Shaping an antibody against a bacterial iron-trafficking protein

A tryptophan lies in a helix of the probable Fe(2+)-trafficking protein from Francisella tularensis subsp. holarctica, at a site that also includes a proline-rich loop and a lysine-bearing helix. The binder is an antibody Fv, numbered sequentially along each chain. All structures and binding effects here are predicted; none come from measurements.

Target: MTKVFCKKYHQELDAIPFQPLPGELGKKIHNEISNKAWQAWLAHQTILINEYRLNLIEPKAKEFLKEEMYKFLFEGKEEKPEQFSEI

Starting design: VH: QVQLVQSGAEVKKPGASVKVSCRASGYDDEWFFYHWVRQAPGQGLEWMGWSFPGSGYTNYTQKFQGRVTLTTDTSINTAYMELSRLRPDDTAVYYCARSELFLGLPLSFDPWGQGTLVTVSS VL: QSVLTQPPSASGSPGQSVTISCTGTSNDVGYFNLFSWYQHHPGKAPKLMIYEGGYRASGVPDRFSGSKSGNTASLTVSGLQAEDEADYYCNSPLGNNSYVFGGGTKLTVL

Folding the sequences together gives this model.
């Protein structure tokens, strides 16, 4: 199994077996996201669909999920000094 | 509107192979899996596997490992299912179907091909 | 054994309602809100009736409805008509990029 340095988990982990989406975003995910992180996204996506009762034929629901995927995979915990939080 | 047109019925002897084709009209750039589903007489629908056009990636149920080969020819928008070492209990109608993969979310099967009867008899 | 369990048969008289269940029997059924239902008349291709856990496919009469609760999906056919006599299959994607059909339910209109 090919390894990638996973941007979500900050370690080398098994790659996604094949490019998961078309285009440049799909290439980025394939190169930068582990299969473990991708499976976590798939589980999280199911939660979002249930929580927001998304109708997947609607363009707005698809746009929402695309935005949430990007945040989930690439936008991690904000790096703030603890002494500056919440003041 | 996408349509899936399958090759015609086949009659085979045990031990032979069969290759069923599934030609798509109106192919687009979306990521789709081409699925193969069969129904033997008196039985339910049985998912066999999928192929991913242009990538060489496939997935099969363990039941068909070593006997099924799923391929695509993107130049003619055609998927193929080849089943080897045929047995009489491989007699079935074989369907191709398509599913969209939206952000890794596997969607339902639509459309379906018309089905291809494969009869295996001695 | 099937990961999705359906009753092998169901029946009702014209005008009645019938509900067909589909229950996941394994923790490996990954996308419970994505259950779909297919109607299959012998000699024809399966027809998508209900997709993504409850939405009717184009051209499907509103007397067909789908719902789910936990790992059980239900197909309800109200106002039963003779042409509804068919086999009905539930389907679910699994977490490993594969799919499973239930064993099917033969609906008889009496």
């Amino acid at each position: 199994m090919t390894k990638v340095f996973c941007k979500k988990y900050h370690q080398e982990l098994d790659a996604i077996p094949f490019q998961p989406l078309p285009g440049e975003l799909g290439k980025k995910i394939h190169n930068e996201i582990s299969n473990k992180a991708w499976q976590a996204w798939l589980a999280h996506q199911t939660i979002l669909i249930n929580e927001y009762r998304l109708n997947l034929i609607e363009p707005k629901a698809k746009e929402f999920l695309k935005e949430e995927m990007y945040k989930f995979l690439f936008e991690g915990k904000e790096e703030k000094p603890e002494q500056f939080s919440e003041i | 509107q996408v349509q899936l047109v399958q090759s015609g019925a086949e009659v085979k002897k045990p031990g032979a192979s069969v290759k069923v084709s599934c030609r798509a009209s109106g192919y687009d750039d979306e990521w789709f899996f081409y699925h193969w589903v069969r129904q033997a007489p008196g039985q339910g629908l049985e998912w066999m596997g999928w192929s991913f056009p242009g990538s060489g990636y496939t997935n099969y149920t363990q039941k068909f490992q070593g006997r099924v080969t799923l391929t695509t020819d993107t130049s003619i928008n055609t998927a193929y299912m080849e089943l080897s070492r045929l047995r009489p209990d491989d007699t079935a109608v074989y369907y191709c179907a398509r599913s969209e993969l939206f952000l890794g979310l596997p969607l339902s099967f639509d459309p379906w091909g018309q089905g291809t009867l494969v009869t295996v008899s001695s | 054994q099937s990961v999705l369990t359906q009753p092998p048969s169901a029946s009702g008289s014209p005008g009645q309602s019938v509900t067909i269940s589909c229950t996941g029997t394994s923790n490996d059924v990954g996308y419970f809100n994505l259950f779909s239902w297919y109607q299959h008349h012998p000699g024809k291709a399966p027809k998508l009736m209900i997709y993504e856990g409850g939405y009717r496919a184009s051209g499907v009469p509103d007397r067909f409805s789908g719902s789910k609760s936990g790992n059980t999906a239900s197909l309800t056919v109200s106002g039963l008509q003779a042409e509804d006599e068919a086999d009905y299959y539930c389907n679910s994607p699994l977490g490993n990029n594969s799919y499973v059909f239930g064993g099917g339910t033969k609906l008889t209109v009496l």

The starting design is the first lead, and each mutant is built on the current lead.

1. Light-chain N33A/Y55F changes an asparagine resting against target Asn50 and a tyrosine that touches target Asn55 and hydrogen-bonds to the Leu54 backbone. Predicted binding is better, and this mutant becomes the current lead. Ala33 only grazes Asn50, while Phe55 gives up the hydrogen bond but lies along target Arg53, Leu54 and Asn55. Broader packing may outweigh the lost bond, though neither change is tested alone.

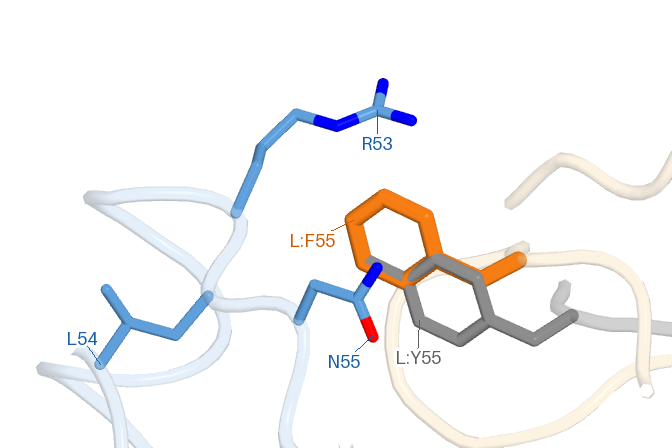
Light-chain Y55F beside target Arg53, Leu54 and Asn55, with the old side chain gray, the new one orange and target residues blue. Each close-up shows one of several predicted models, with close polar atoms joined by dashes; the text follows the consensus of the predictions, so the two can differ.

2. Heavy-chain Y57F/F102W alters the rings that meet target Phe18 (Tyr57) and target Lys62 and Leu65 (Phe102). Grafting the pair onto the current lead loosens its predicted grip. No reliable binding arrangement emerges. The larger indole may crowd the helix, but the missing hydroxyl could also matter.

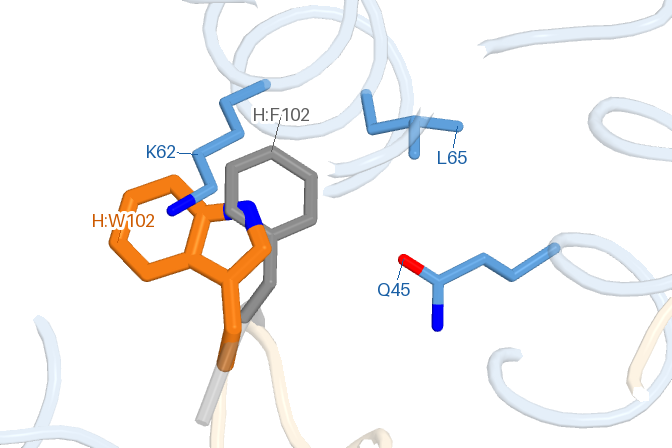
Heavy-chain F102W with target Gln45, Lys62 and Leu65.

3. Heavy-chain F52Q replaces a ring that, in the current lead, only brushes target Gln19. The predicted effect is neutral, so Phe52 stays. Gln52 makes slight contact with target Phe18, suggesting a peripheral position that tolerates either an aromatic or a polar side chain.

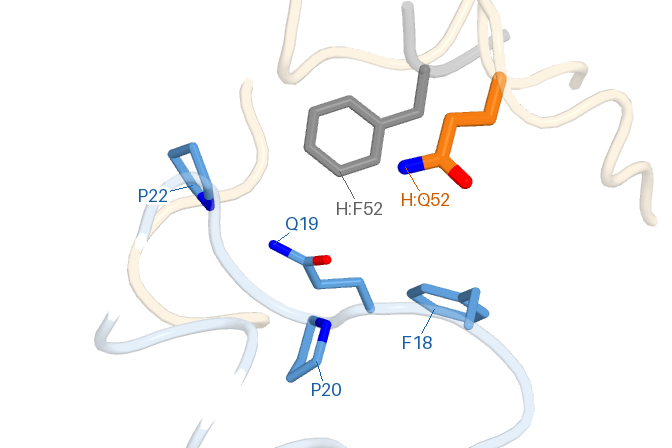
Heavy-chain F52Q near target Phe18, Gln19, Pro20 and Pro22.

4. Heavy-chain L103S/G104V changes two neighbors in CDR-H3. Leu103 nestles among target Trp41, Leu65, Lys66 and Met69, with backbone hydrogen bonds to Trp41 and Gln45; Gly104 skims target Pro20, Leu21, Trp38 and Leu42. Predicted binding is far worse, and the antibody cannot be placed with confidence. Serine probably leaves a hydrophobic pocket underfilled, while valine may not fit where glycine does.

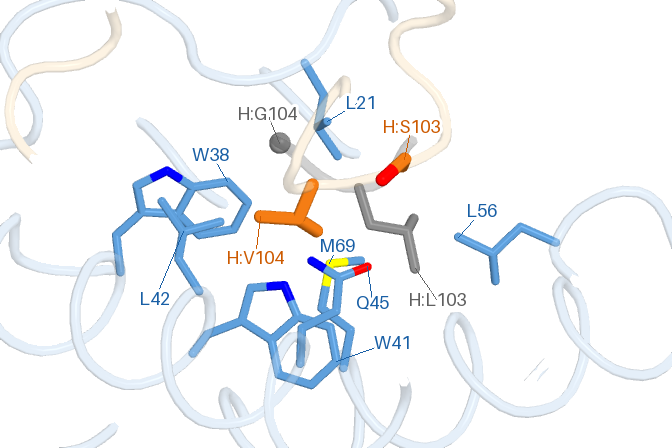
Heavy-chain L103S/G104V laid onto the earlier design's pose, among target Leu21, Trp38, Trp41, Leu42 and Met69.

5. Heavy-chain L103H with light-chain F55M changes the same leucine and the ring lying along target residues 53 to 55. Grafting these in greatly loosens the predicted grip, again leaving the binding arrangement uncertain. A flat, polar histidine plausibly suits the greasy pocket poorly, although flexible methionine may share the blame.

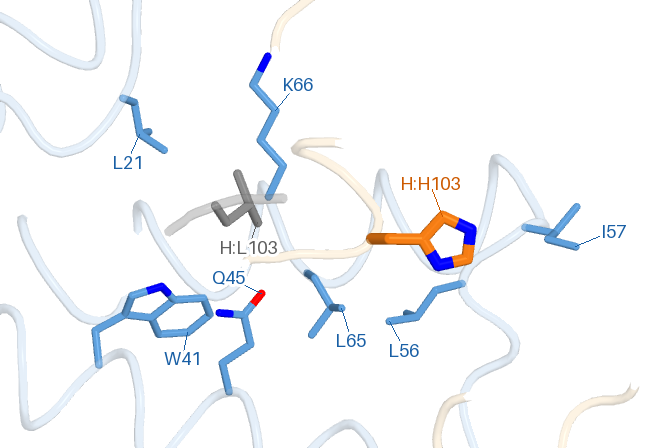
Heavy-chain L103H laid onto the earlier design's pose, near target Leu21, Trp41, Leu65 and Lys66.

6. Heavy-chain W31Y shrinks the ring resting on target Leu21 and Pro22. The predicted effect is favorable, and the change joins the current lead. Tyr31 keeps both contacts, adds target Pro20 and hydrogen-bonds to the Gln19 backbone. Elsewhere, the heavy-chain Phe102 backbone bonds to target Gln45, while heavy-chain Glu100 loses its salt bridge to target Lys62. Aromatic rings pack well against proline, and tyrosine seems to fit this loop more closely.

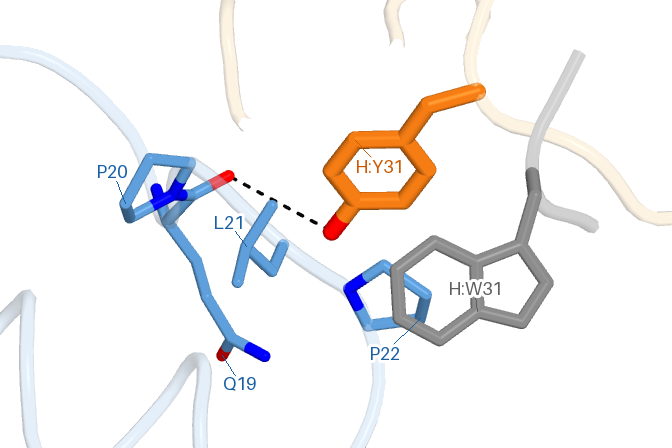
Heavy-chain W31Y against target Gln19, Pro20, Leu21 and Pro22.

7. Heavy-chain Y31Q/Y57D removes that tyrosine and a second one, which covers target Pro17 and Phe18 and bonds to the Pro17 backbone. The mutant is predicted to bind far worse. Gln31 retains only Pro22, Asp57 retains only Phe18, and both hydrogen bonds disappear. These smaller polar side chains probably cover too little of the largely nonpolar loop.

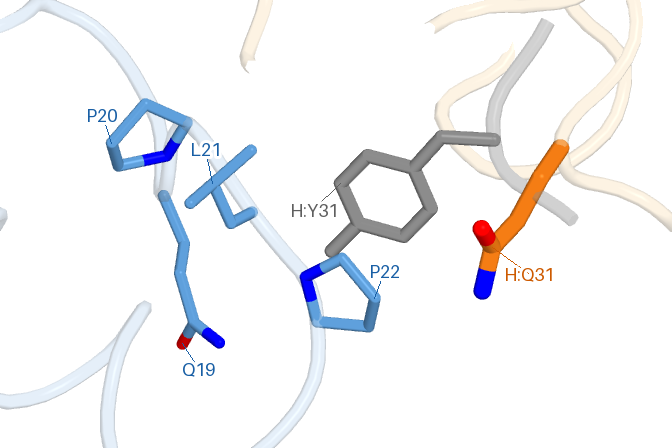
Heavy-chain Y31Q beside target Gln19, Pro20, Leu21 and Pro22.

8. Heavy-chain L103V with light-chain N27K shortens the pocket leucine, which now also reaches target Leu21, and replaces an asparagine with no lasting target contact. Grafting both greatly weakens the modelled grip. Val103 still meets target Leu65, Lys66 and Met69 but loses Leu21 and Trp41; Lys27 stays clear of the target. Valine is hydrophobic but apparently too short, though an indirect cost of the lysine cannot be excluded.

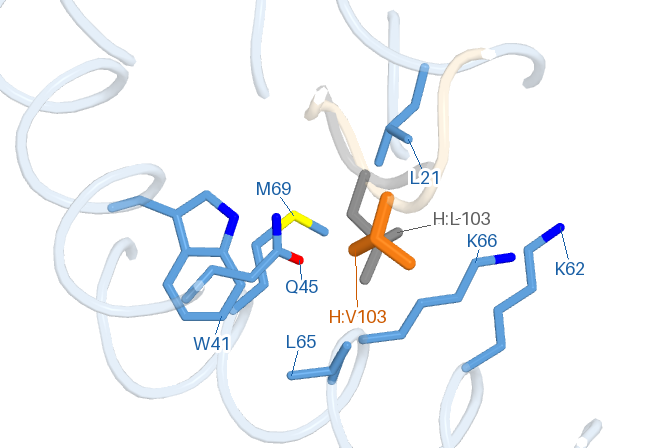
Heavy-chain L103V among target Leu21, Trp41, Leu65, Lys66 and Met69.

9. Heavy-chain Y57Q/L105R replaces the tyrosine on target Pro17 and Phe18 and a leucine against target Gln45. The predicted effect is detrimental. Arg105 hydrogen-bonds to target Gln45, Thr46 and the Leu42 backbone, but Gln57 lacks the bond to Pro17, and heavy-chain Tyr31 loses target Gln19, Pro20 and Leu21. The new bonds may not repay the cost of partly burying a charge and loosening the hold on the loop.

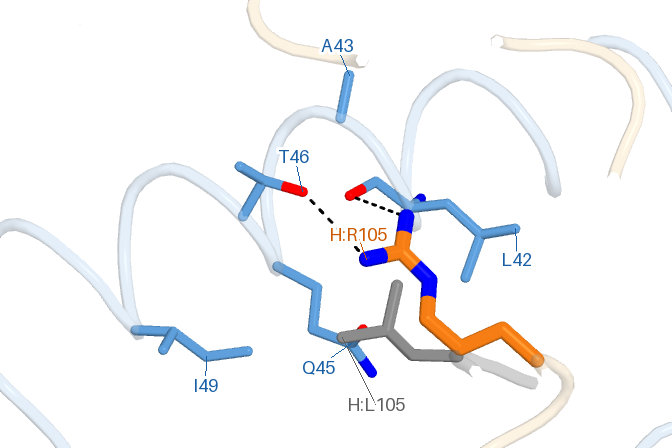
Heavy-chain L105R with target Leu42, Gln45 and Thr46.

10. Heavy-chain Y57I/F102W again changes the tyrosine on target Pro17 and Phe18, together with the phenylalanine against target Lys62 and Leu65. Predicted binding is far worse, with no dependable placement of the antibody. Both mutants containing Trp102 behave this way, which points to excess bulk there, but both also lack Tyr57.

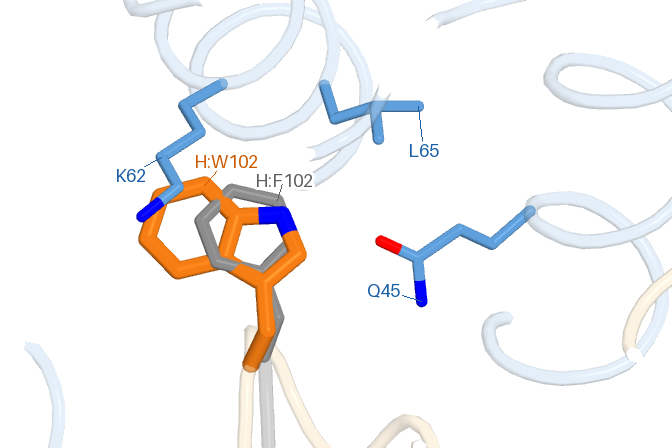
Heavy-chain F102W beside target Gln45, Lys62 and Leu65.

11. Light-chain G54R adds a long cationic side chain where glycine has no regular target contact. Grafting it leaves the predicted grip about the same, and it is not kept. Arg54 sits near the like charge of target Arg53. The salt bridge from heavy-chain Glu100 to target Lys62 returns while other contacts fade, so gains and losses may cancel.

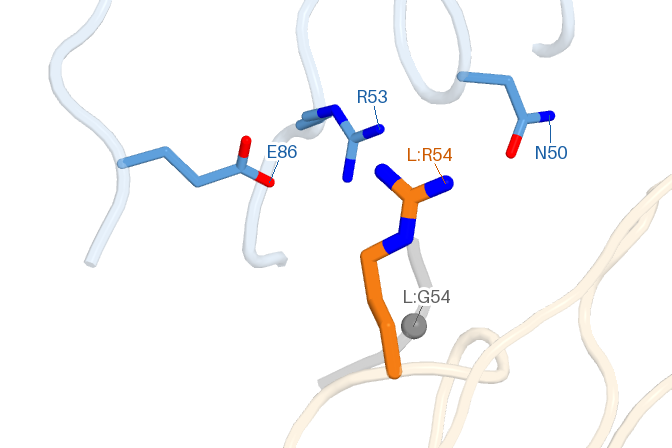
Light-chain G54R near target Asn50, Arg53 and Glu86.

12. Heavy-chain Y57V with light-chain E52Q replaces the tyrosine on target Pro17 and Phe18 and a glutamate that just reaches target Leu54. The predicted effect is neutral, and the current lead stands. Val57 keeps only Phe18, while Gln52 touches target Leu56 and bonds to the Leu54 and Leu56 backbones. An amide can donate hydrogen bonds that a carboxylate cannot, perhaps offsetting the lost ring; alternatively, Tyr57 may contribute little.

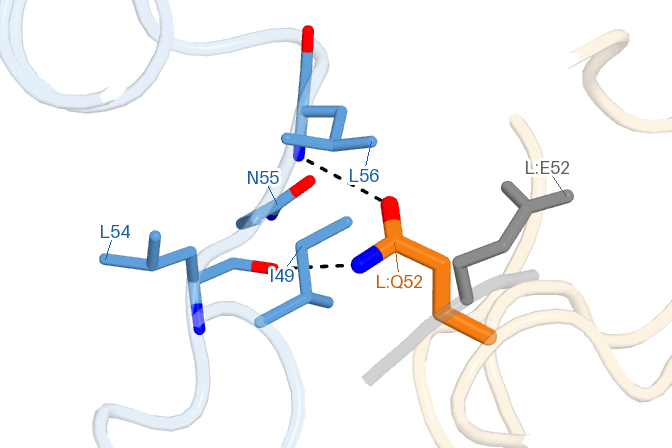
Light-chain E52Q with target Leu54, Asn55 and Leu56.

13. Light-chain G53M/F55W enlarges a glycine with no persistent target contact and the ring along target residues 53 to 55. Predicted binding is equivalent, and neither change is retained. Met53 reaches target Ile49, Asn50 and Arg53; Trp55 bonds to the target Leu54 backbone but gives up Arg53. This edge seems to accommodate bulk without rewarding it.

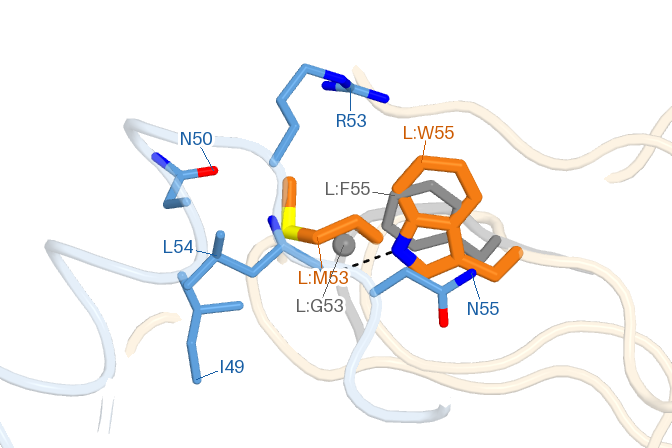
Light-chain G53M/F55W beside target Ile49, Asn50, Arg53, Leu54 and Asn55.

14. Heavy-chain Y31F removes only the hydroxyl from the tyrosine that covers target residues 20 to 22 and bonds to the Gln19 backbone. Grafting it greatly loosens the predicted grip. Phe31 keeps the packing but loses the hydrogen bond, and light-chain Leu34 slips off target Ile49. This single change shows that the hydroxyl matters in the model, plausibly because a polar tip suits the exposed backbone nearby.

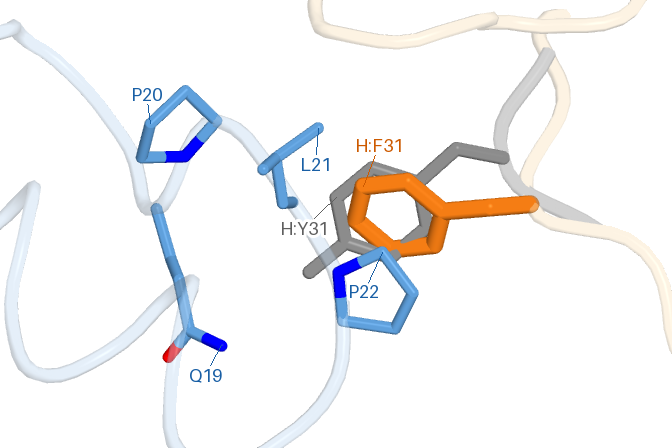
Heavy-chain Y31F against target Gln19, Pro20, Leu21 and Pro22.

15. Heavy-chain D28T with light-chain N96G changes two residues that make no sustained target contact. The predicted effect is favorable, and this mutant becomes the current lead. Neither new residue engages the target, so contacts do not explain the gain; altered loop shape is one possibility. Heavy-chain Tyr31 even loses its bond to target Gln19, so that bond alone is unlikely to explain the preference for tyrosine.

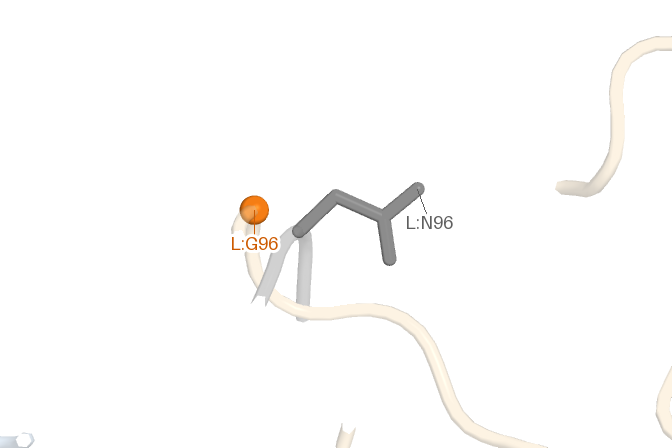
Light-chain N96G, with no target residue close enough to be drawn.

16. Heavy-chain S55V replaces a CDR-H2 serine that stands clear of the target. The mutant is predicted to bind far worse. Valine makes no lasting contact either, leaving no direct explanation at the interface. A branched, nonpolar side chain might distort the loop that presents heavy-chain Tyr57.

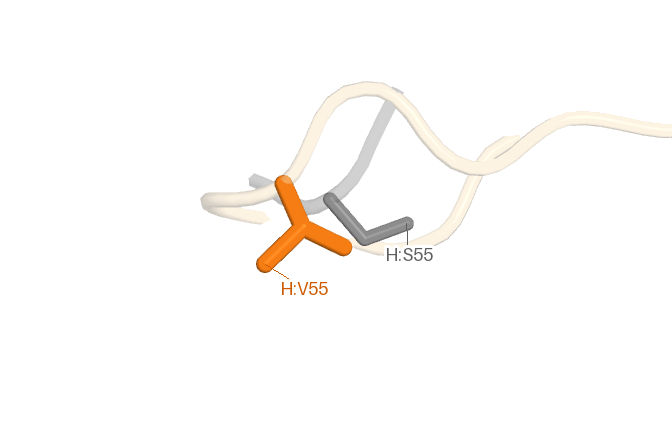
Heavy-chain S55V, with no target residue near enough to be shown.

17. Light-chain G54R is now made in the current lead, where the glycine still has no steady partner on the target. Grafting it loosens the predicted grip. Arg54 presses against target Arg53, and light-chain Phe55 loses its own contact with that residue. Repulsion and displacement are likely costs, and the earlier neutral result suggests that they depend on the background.

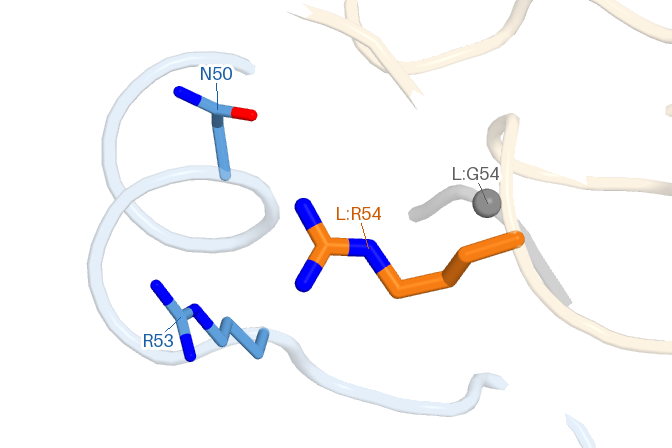
Light-chain G54R near target Asn50 and Arg53.

18. Heavy-chain L101F with light-chain G54R changes two residues that lack regular target contacts. The predicted effect is strongly detrimental. Arg54 again crowds target Arg53, Phe101 finds no steady partner, and heavy-chain Leu103 loses its packing against target Trp41. Since G54R alone costs less, the added ring probably does further harm, perhaps by shifting CDR-H3.

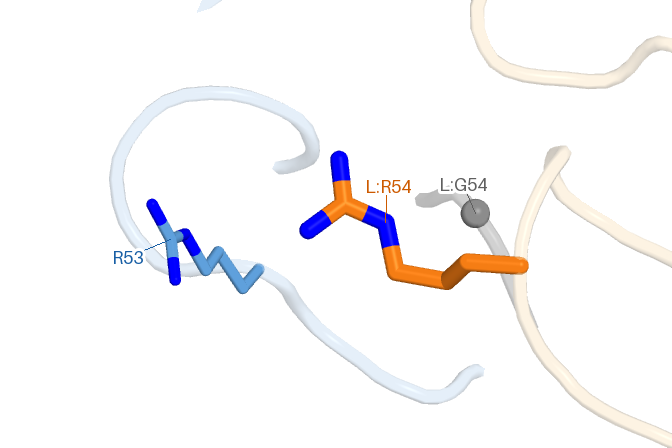
Light-chain G54R beside target Arg53.

The best design overall is mutant 15, carrying heavy-chain D28T/W31Y and light-chain N33A/Y55F/N96G. It is predicted to bind far better than the starting design, with a confidently modelled interface.

Final design: VH: QVQLVQSGAEVKKPGASVKVSCRASGYTDEYFFYHWVRQAPGQGLEWMGWSFPGSGYTNYTQKFQGRVTLTTDTSINTAYMELSRLRPDDTAVYYCARSELFLGLPLSFDPWGQGTLVTVSS VL: QSVLTQPPSASGSPGQSVTISCTGTSNDVGYFALFSWYQHHPGKAPKLMIYEGGFRASGVPDRFSGSKSGNTASLTVSGLQAEDEADYYCNSPLGGNSYVFGGGTKLTVL

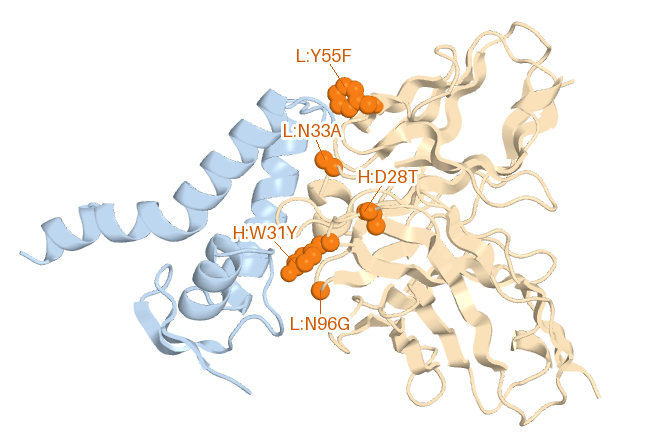
The whole final complex, with the target pale blue, the binder pale orange and side chains that differ from the start as orange spheres.

The predictions favor a hydrophobic CDR-H3 tip. Heavy-chain Leu103 fills the pocket formed by target Trp41, Leu65, Lys66 and Met69, flanked by heavy-chain Phe102 on target Lys62 and Leu65 and heavy-chain Leu105 on target Gln45. Every mutant altering these three positions fares worse, although each carries a second change.

On the target's proline-rich loop, the predictions prefer tyrosine at heavy-chain 31 to either tryptophan or phenylalanine. Heavy-chain Tyr57 covers target Pro17 and Phe18, though its necessity is unproven, and heavy-chain 52 is more forgiving. An aromatic ring at light-chain 55 suits target residues 53 to 55, while light-chain Tyr31, Phe32 and Leu34 cover the target helix from Ala43 to Ile49.

The predictions argue against shorter or polar residues at heavy-chain 103, extra bulk at heavy-chain 101 and 102, valine at heavy-chain 55, and arginine at light-chain 54 facing target Arg53. They do not reliably reward extra hydrogen bonds or the salt bridge to target Lys62, so preserving the fit of the hydrophobic tip and the aromatic rings comes first.